Engineer: The target is competence protein ComFB: MNEIKNEVEEVVFQELEKKLNAISDEDICKCKDCVRDMACYALNQIRPRYTVSLLGSLYTRAETDTLINDIQDIVGKAIEKISQNPLHNKS

The starting design is an 86-residue minibinder: QNILNHALIPLKLSKKEAKLALKLLKKYVKYKIKMAKKYGAPRSERLYYIKIVKIIVAILIKNNPKDKKFVRRALRVYRRLKRALQ

Modelled complex:
Amino acid sequence: MNEIKNEVEEVVFQELEKKLNAISDEDICKCKDCVRDMACYALNQIRPRYTVSLLGSLYTRAETDTLINDIQDIVGKAIEKISQNPLHNKS
Amino acid sequence: QNILNHALIPLKLSKKEAKLALKLLKKYVKYKIKMAKKYGAPRSERLYYIKIVKIIVAILIKNNPKDKKFVRRALRVYRRLKRALQ
């Protein structure tokens, strides 16, 4: 509990996994690089929330919960953005 | 699966950590009530604190739901804040 954590990361990863599981593998690329790009795109749109204390972690998780609809929208946009321009296509 | 449906709710706490968290939350709530009485607080701010503490109490209860004494004490902290600020 005393380690520095960005509490938003876990929420973004879980919401991303949920949305991707609802989309057919045939409709989007779910390779490791694309999923990592989606997560990074989403995380860069959200203020990081670092905590080091027990009460701080609880408070921050509660605040993140109040913003879940906004986070869900950001994750959805990240999926759309990366799927339209996959970075794994180098050349 | 059900863990994924509650992604924002659980913060994994030992039994000792959960008891300490509730103790700290009780102090926080007393402080917020004192400050709201002394300086006043807008209605939107008061409702926000009530909402945040409600979620924290839900997280604590989910972490240790079988300890009925702990659950009652956690709910009392939330209700105290709600009565004082609502």

How does it sit?

Analyst: It has no reliable placement on the target. All structures and outcomes here are computed from predicted models of the interface, not measured.

Engineer: What's the verdict on swapping the binder's isoleucine 52 to asparagine, in helix 3?

Analyst: Ile52 has no dependable contacts, and the prediction is unfavourable, with weaker binding. The pose stays uncertain, though losing a sizeable hydrophobic side chain may be the cost.

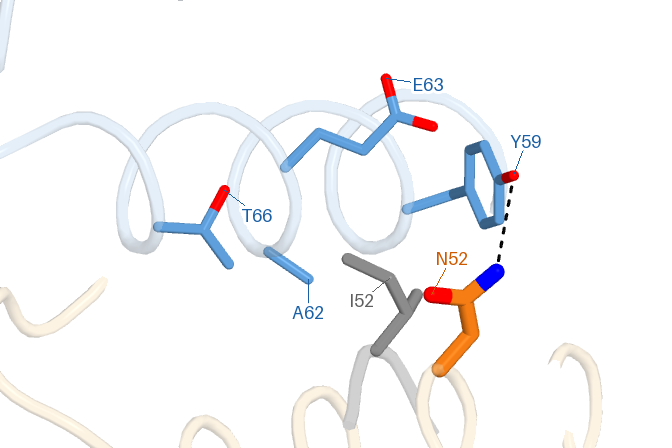
Isoleucine 52 to asparagine, with the old side chain gray, the new one orange and target Tyr59, Ala62, Glu63 and Thr66 blue. These views use one predicted model apiece and draw its polar contacts as dashes; the discussion ignores those that don't recur across predictions.

Engineer: Should I expect tyrosine 48 to aspartate, also in helix 3, to boost binding?

Analyst: No, expect no change. Neither the ring nor the acid has identifiable partners, and the start remains the running best.

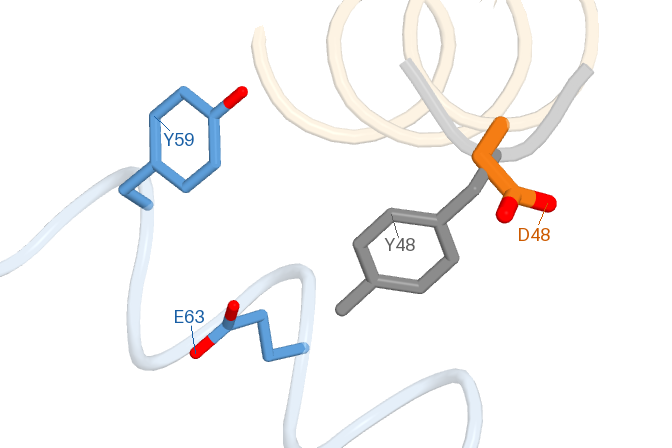
Tyrosine 48 to aspartate, with target Tyr59 and Glu63.

Engineer: Would the binder bind better or worse after alanine 7 to asparagine, in the loop?

Analyst: Neither, it's predicted to be similar. The added amide leaves the placement unresolved.

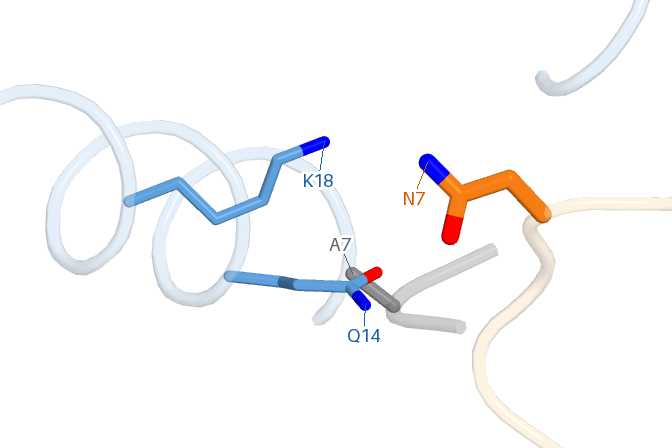
Alanine 7 to asparagine, the old binder overlaid on the new pose, with target Gln14 and Lys18.

Engineer: Does binding survive lysine 51 to threonine plus isoleucine 55 to asparagine intact?

Analyst: No, it weakens in the model, still without a settled pose. Helix 3 loses a positive charge and a hydrophobic side chain, and either could matter.

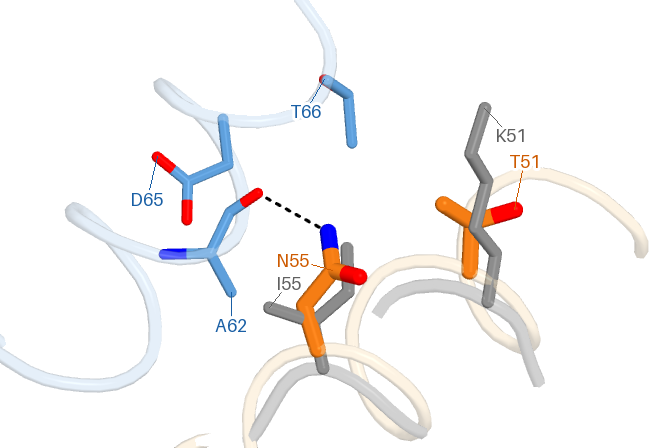
Isoleucine 55 to asparagine and lysine 51 to threonine, with target Ala62, Asp65 and Thr66.

Engineer: Following isoleucine 52 to alanine, how does the binder compare with the running best?

Analyst: It's predicted to bind worse. Contacts remain unknown, but since alanine and asparagine both fall short, this position probably needs hydrophobic bulk.

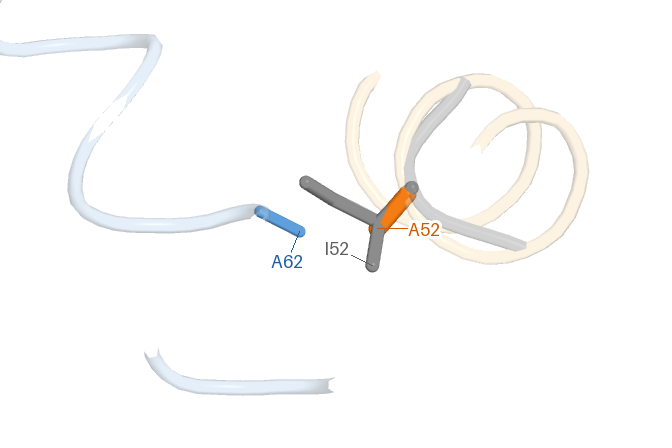
Isoleucine 52 to alanine, the old binder overlaid on the new pose, with target Ala62.

Engineer: Do alanine 7 to glutamine and leucine 11 to glutamine in the loop, with leucine 24 to tyrosine in helix 2, compromise binding?

Analyst: Yes, computed binding suffers. Replacing leucines with more polar residues may hurt packing, but there's no trustworthy pose to show it.

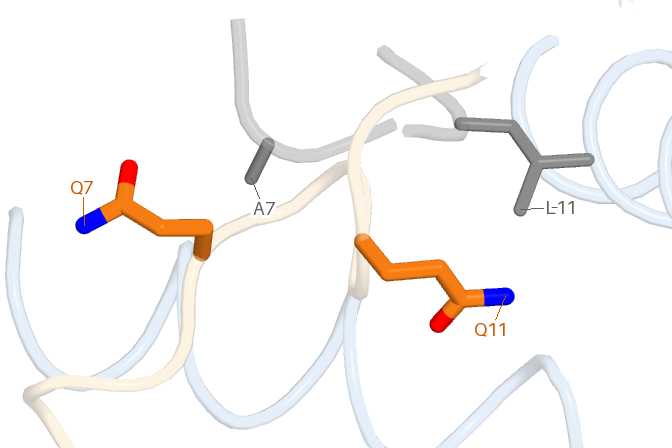
Leucine 11 to glutamine and alanine 7 to glutamine, the old binder overlaid on the new pose, with no target residue close enough to draw.

Engineer: What's the verdict on alanine 21 to glutamate and leucine 24 to phenylalanine in helix 2, with leucine 60 to methionine in helix 3?

Analyst: Unfavourable, with weaker predicted binding. The placement is still unclear and no single swap can be blamed, so the start stays.

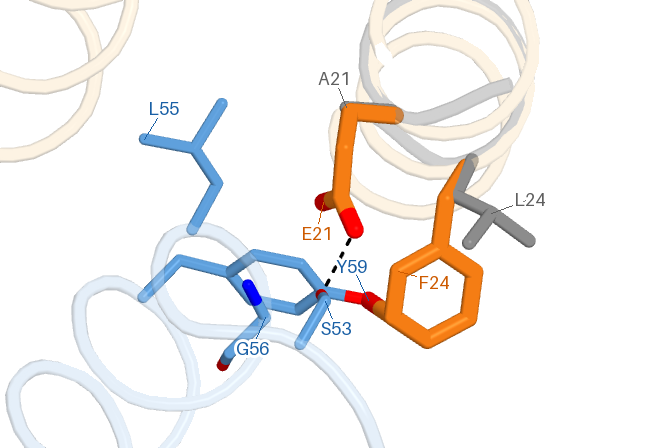
Alanine 21 to glutamate and leucine 24 to phenylalanine, the old binder overlaid on the new pose, with target Ser53, Leu55, Gly56 and Tyr59.

Engineer: Should I expect a boost from leucine 11 to methionine in the loop plus tyrosine 28 to histidine in helix 2?

Analyst: Yes, a boost is predicted, and this variant becomes the running best. It has a definite pose, with Met11 against target Ser57, Leu58 and Arg61, and His28 against target Leu55. Flexible methionine and the smaller ring may fit this helical surface more easily, though their contributions can't be separated.

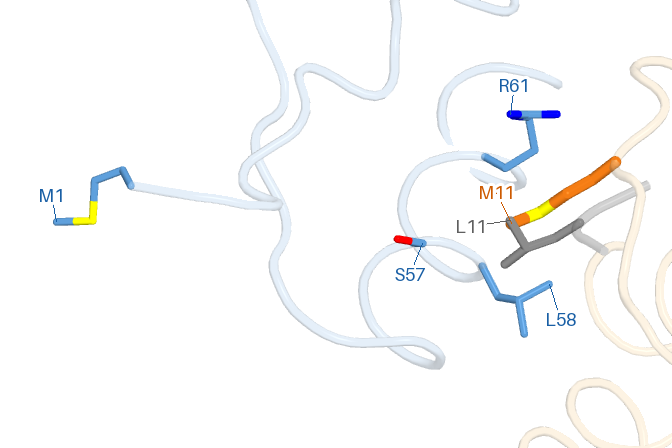
Leucine 11 to methionine, with target Met1, Ser57, Leu58 and Arg61.

Engineer: Binder Leu25, in helix 2, rests on target Leu55. Is binding better or worse after leucine 25 to isoleucine?

Analyst: Neither, the model has it similar, so the swap isn't kept. Ile25 only grazes that leucine. Binder Leu24 and Ile56 gain packing while Leu8, Ile59 and Leu60 lose some, perhaps evening out.

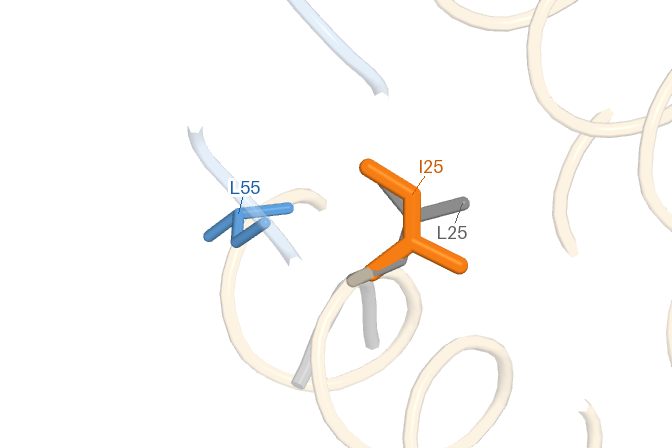
Leucine 25 to isoleucine, with target Leu55.

Engineer: In the binder's loop, Ile9 nestles among target Val11, Arg61, Thr64, Asp65 and Ile68, its backbone hydrogen-bonding to Asp65. Binder Tyr48 hydrogen-bonds to target Glu63. Does binding survive isoleucine 9 to methionine plus tyrosine 48 to phenylalanine intact?

Analyst: No, it's predicted to weaken, and the pose becomes unreliable. Phenylalanine lacks the hydrogen-bonding hydroxyl, and methionine may fit the patch less snugly. Either could be responsible.

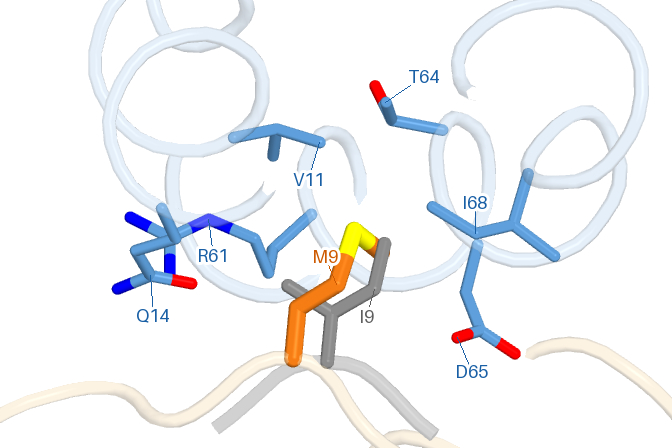
Isoleucine 9 to methionine, with target Val11, Arg61, Thr64, Asp65 and Ile68.

Engineer: Binder Glu17, in helix 2, brushes target Leu54, and Ile59, in helix 3, lies against target Leu58. Following glutamate 17 to valine and isoleucine 59 to methionine, how does binding compare?

Analyst: It's predicted to be comparable, so neither carries forward. Val17 packs against target Leu54, Met59 reaches target Arg61 and Asp65, and binder His28 hydrogen-bonds to target Tyr59. Lost packing elsewhere, including on target Leu55, may offset the gains.

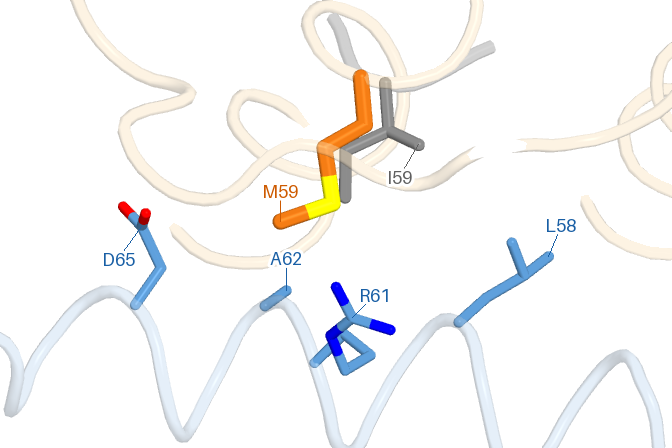
Isoleucine 59 to methionine, with target Leu58, Arg61, Ala62 and Asp65.

Engineer: Binder Ile9 holds its patch, and Ile52 touches target Tyr59, Ala62 and Glu63. Does isoleucine 9 to asparagine plus isoleucine 52 to valine compromise binding?

Analyst: Yes, predicted binding falls sharply, and no clear pose remains. Both swaps remove hydrophobic surface from the interface, a likely cause, though neither is isolated.

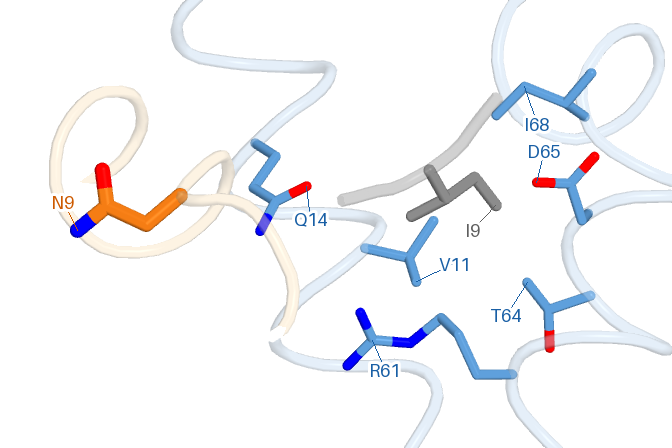
Isoleucine 9 to asparagine, the variant overlaid on the earlier pose, with target Val11, Arg61, Thr64, Asp65 and Ile68.

Engineer: Binder Met11 contacts target Ser57, Leu58 and Arg61, and Leu20, in helix 2, meets target Leu54. What's the verdict on methionine 11 to tryptophan with leucine 20 to phenylalanine?

Analyst: Very unfavourable, with much weaker modelled binding and no dependable placement. One or both rigid rings may be too bulky to lie against the target's helix.

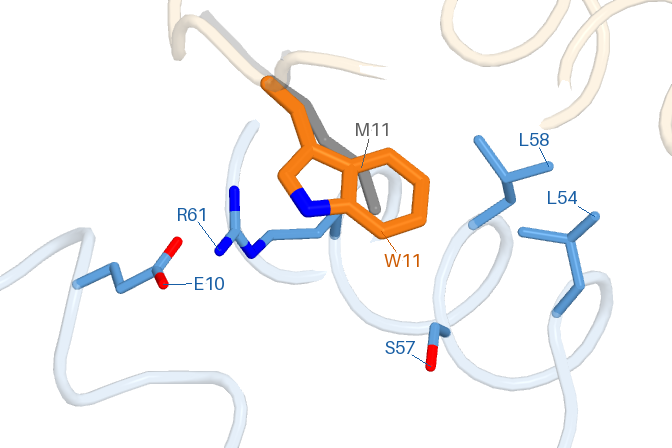
Methionine 11 to tryptophan, with target Leu54, Ser57, Leu58 and Arg61.

Engineer: Should I expect a boost from isoleucine 9 to tyrosine alone, at the patch around target Val11 and Ile68?

Analyst: No, expect no change, so Ile9 stays. Tyr9 keeps those two partners, adds target Gln14 and hydrogen-bonds to target Glu15, while its backbone bond moves from target Asp65 to Arg61. The new contacts apparently compensate for those it gives up.

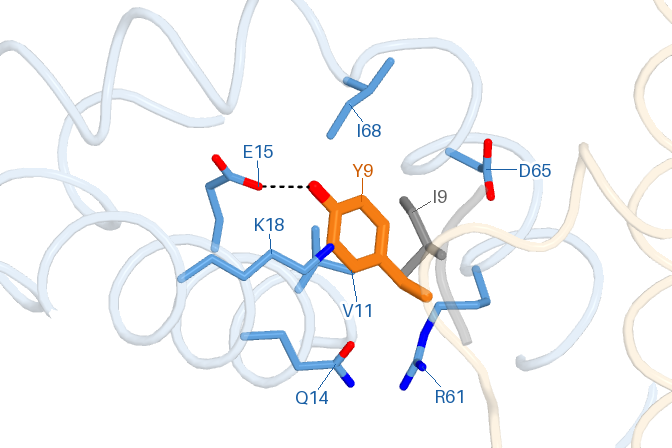
Isoleucine 9 to tyrosine, with target Val11, Gln14, Glu15, Arg61 and Ile68.

Engineer: Binder Leu24 sits on target Leu55, and Ile52 on target Tyr59, Ala62 and Glu63. Is binding better or worse after leucine 24 to methionine plus isoleucine 52 to leucine?

Analyst: Better, by prediction, making this the running best. Met24 keeps target Leu55, and Leu52 keeps target Ala62 and Glu63. Target Tyr59 now hydrogen-bonds to binder His28 and Tyr49, although binder Tyr48 loses its bond to target Glu63. Leucine's different branching may make room around Tyr59 while preserving bulk, but the credit belongs to the pair.

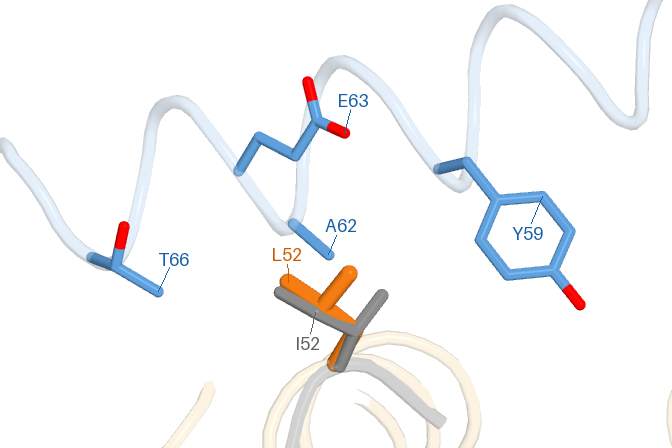
Isoleucine 52 to leucine, with target Tyr59, Ala62, Glu63 and Thr66.

Engineer: Binder Ile59 now leans on target Arg61. Does isoleucine 59 to glutamate compromise binding relative to the running best?

Analyst: Yes, severely in the prediction, and the pose turns uncertain. A salt bridge might seem possible, but this position also lies near target Leu58 and Asp65. An acid may be partly buried or repelled there, unlike isoleucine or methionine.

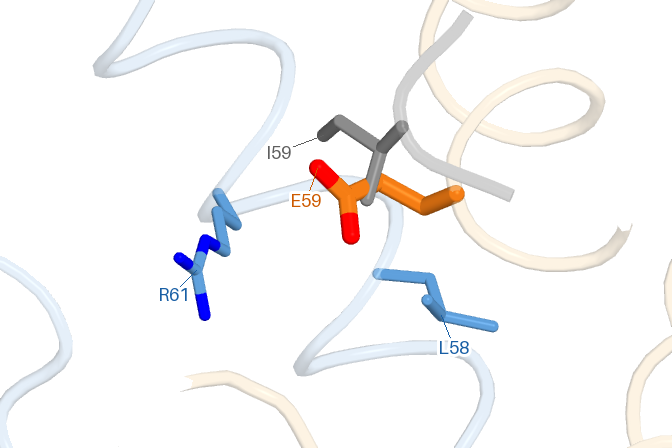
Isoleucine 59 to glutamate, with target Leu58 and Arg61.

Engineer: Binder Ala21 packs against target Leu54. Following alanine 21 to glycine, how does binding compare?

Analyst: It's predicted to be better, and the swap is kept. Gly21 only skims target Leu54 and Leu58, while binder Met24 gains Leu54. Removing the methyl may let helix 2 settle differently, but binder Ile9, Leu25 and Ile59 lose packing, so contacts don't fully explain the gain.

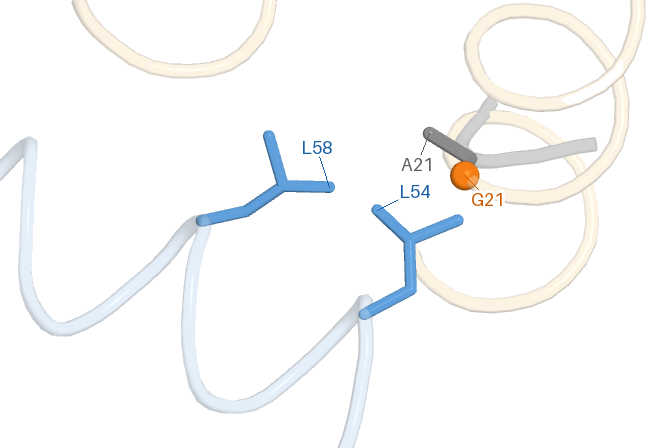
Alanine 21 to glycine, with target Leu54 and Leu58.

Engineer: Binder His6, in helix 1, just reaches target Asp65. Binder Leu20 touches target Leu54, and Met24 spans target Leu54 and Leu55. Do histidine 6 to serine, leucine 20 to methionine and methionine 24 to leucine together compromise binding?

Analyst: No, they're a predicted improvement and carry forward. All three positions keep the same partners, so the contacts offer no explanation.

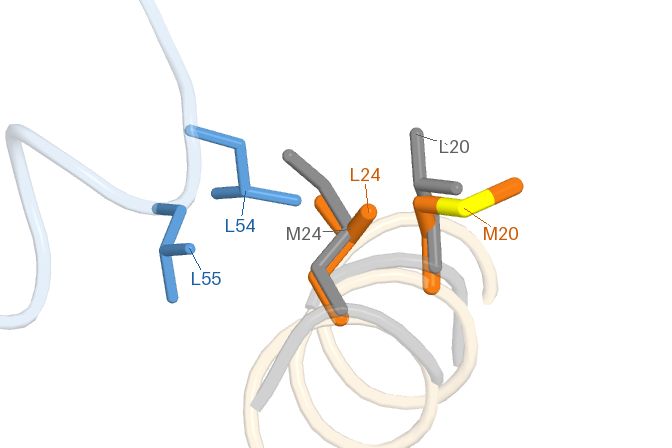
Methionine 24 to leucine and leucine 20 to methionine, with target Leu54 and Leu55.

Engineer: Which design is best overall?

Analyst: That last variant, predicted to bind far better than the start, with a confidently modelled interface. It carries Ser6, Met11, Met20, Gly21, His28 and Leu52, with position 24 back at leucine.

Its sequence is: QNILNSALIPMKLSKKEAKMGLKLLKKHVKYKIKMAKKYGAPRSERLYYIKLVKIIVAILIKNNPKDKKFVRRALRVYRRLKRALQ

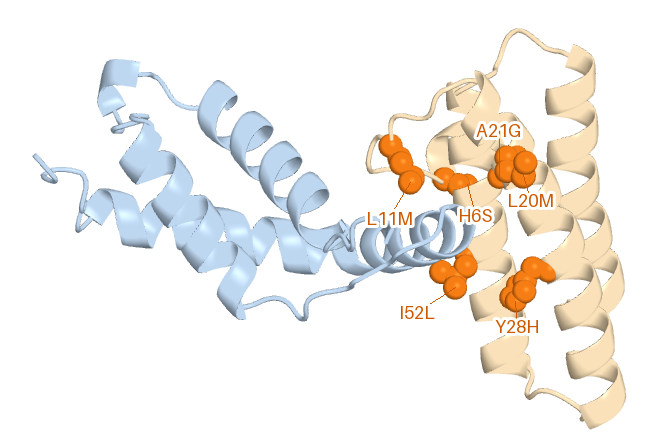
The whole final complex, target pale blue and binder pale orange, with side chains that differ from the start as orange spheres.

Engineer: What does this target want from a binder?

Analyst: The predictions favour hydrophobic, mostly non-aromatic side chains along the target's helical surface from Leu54 to Ile68. In the binder's loop, that means Met11 and Ile9, though tyrosine also serves at 9. The backbone of binder residues 8 to 10 adds hydrogen bonds to target Gln14, Arg61 and Asp65.

In helix 2, binder Met20 and Leu24 cover target Leu54 and Leu55, with glycine favoured at 21. In helix 3, binder Leu52, Ile55, Ile56 and Leu60 pack around target Leu58 and Ala62. Polar rings at binder His28 and Tyr49 both pack against and hydrogen-bond to target Tyr59.

The predictions disfavour small or polar residues at binder position 52 and an acid at 59. Asparagine at 9 or 55, glutamine at 11 and large aromatics at 11, 20 or 24 also look risky, though that evidence comes only from combined swaps.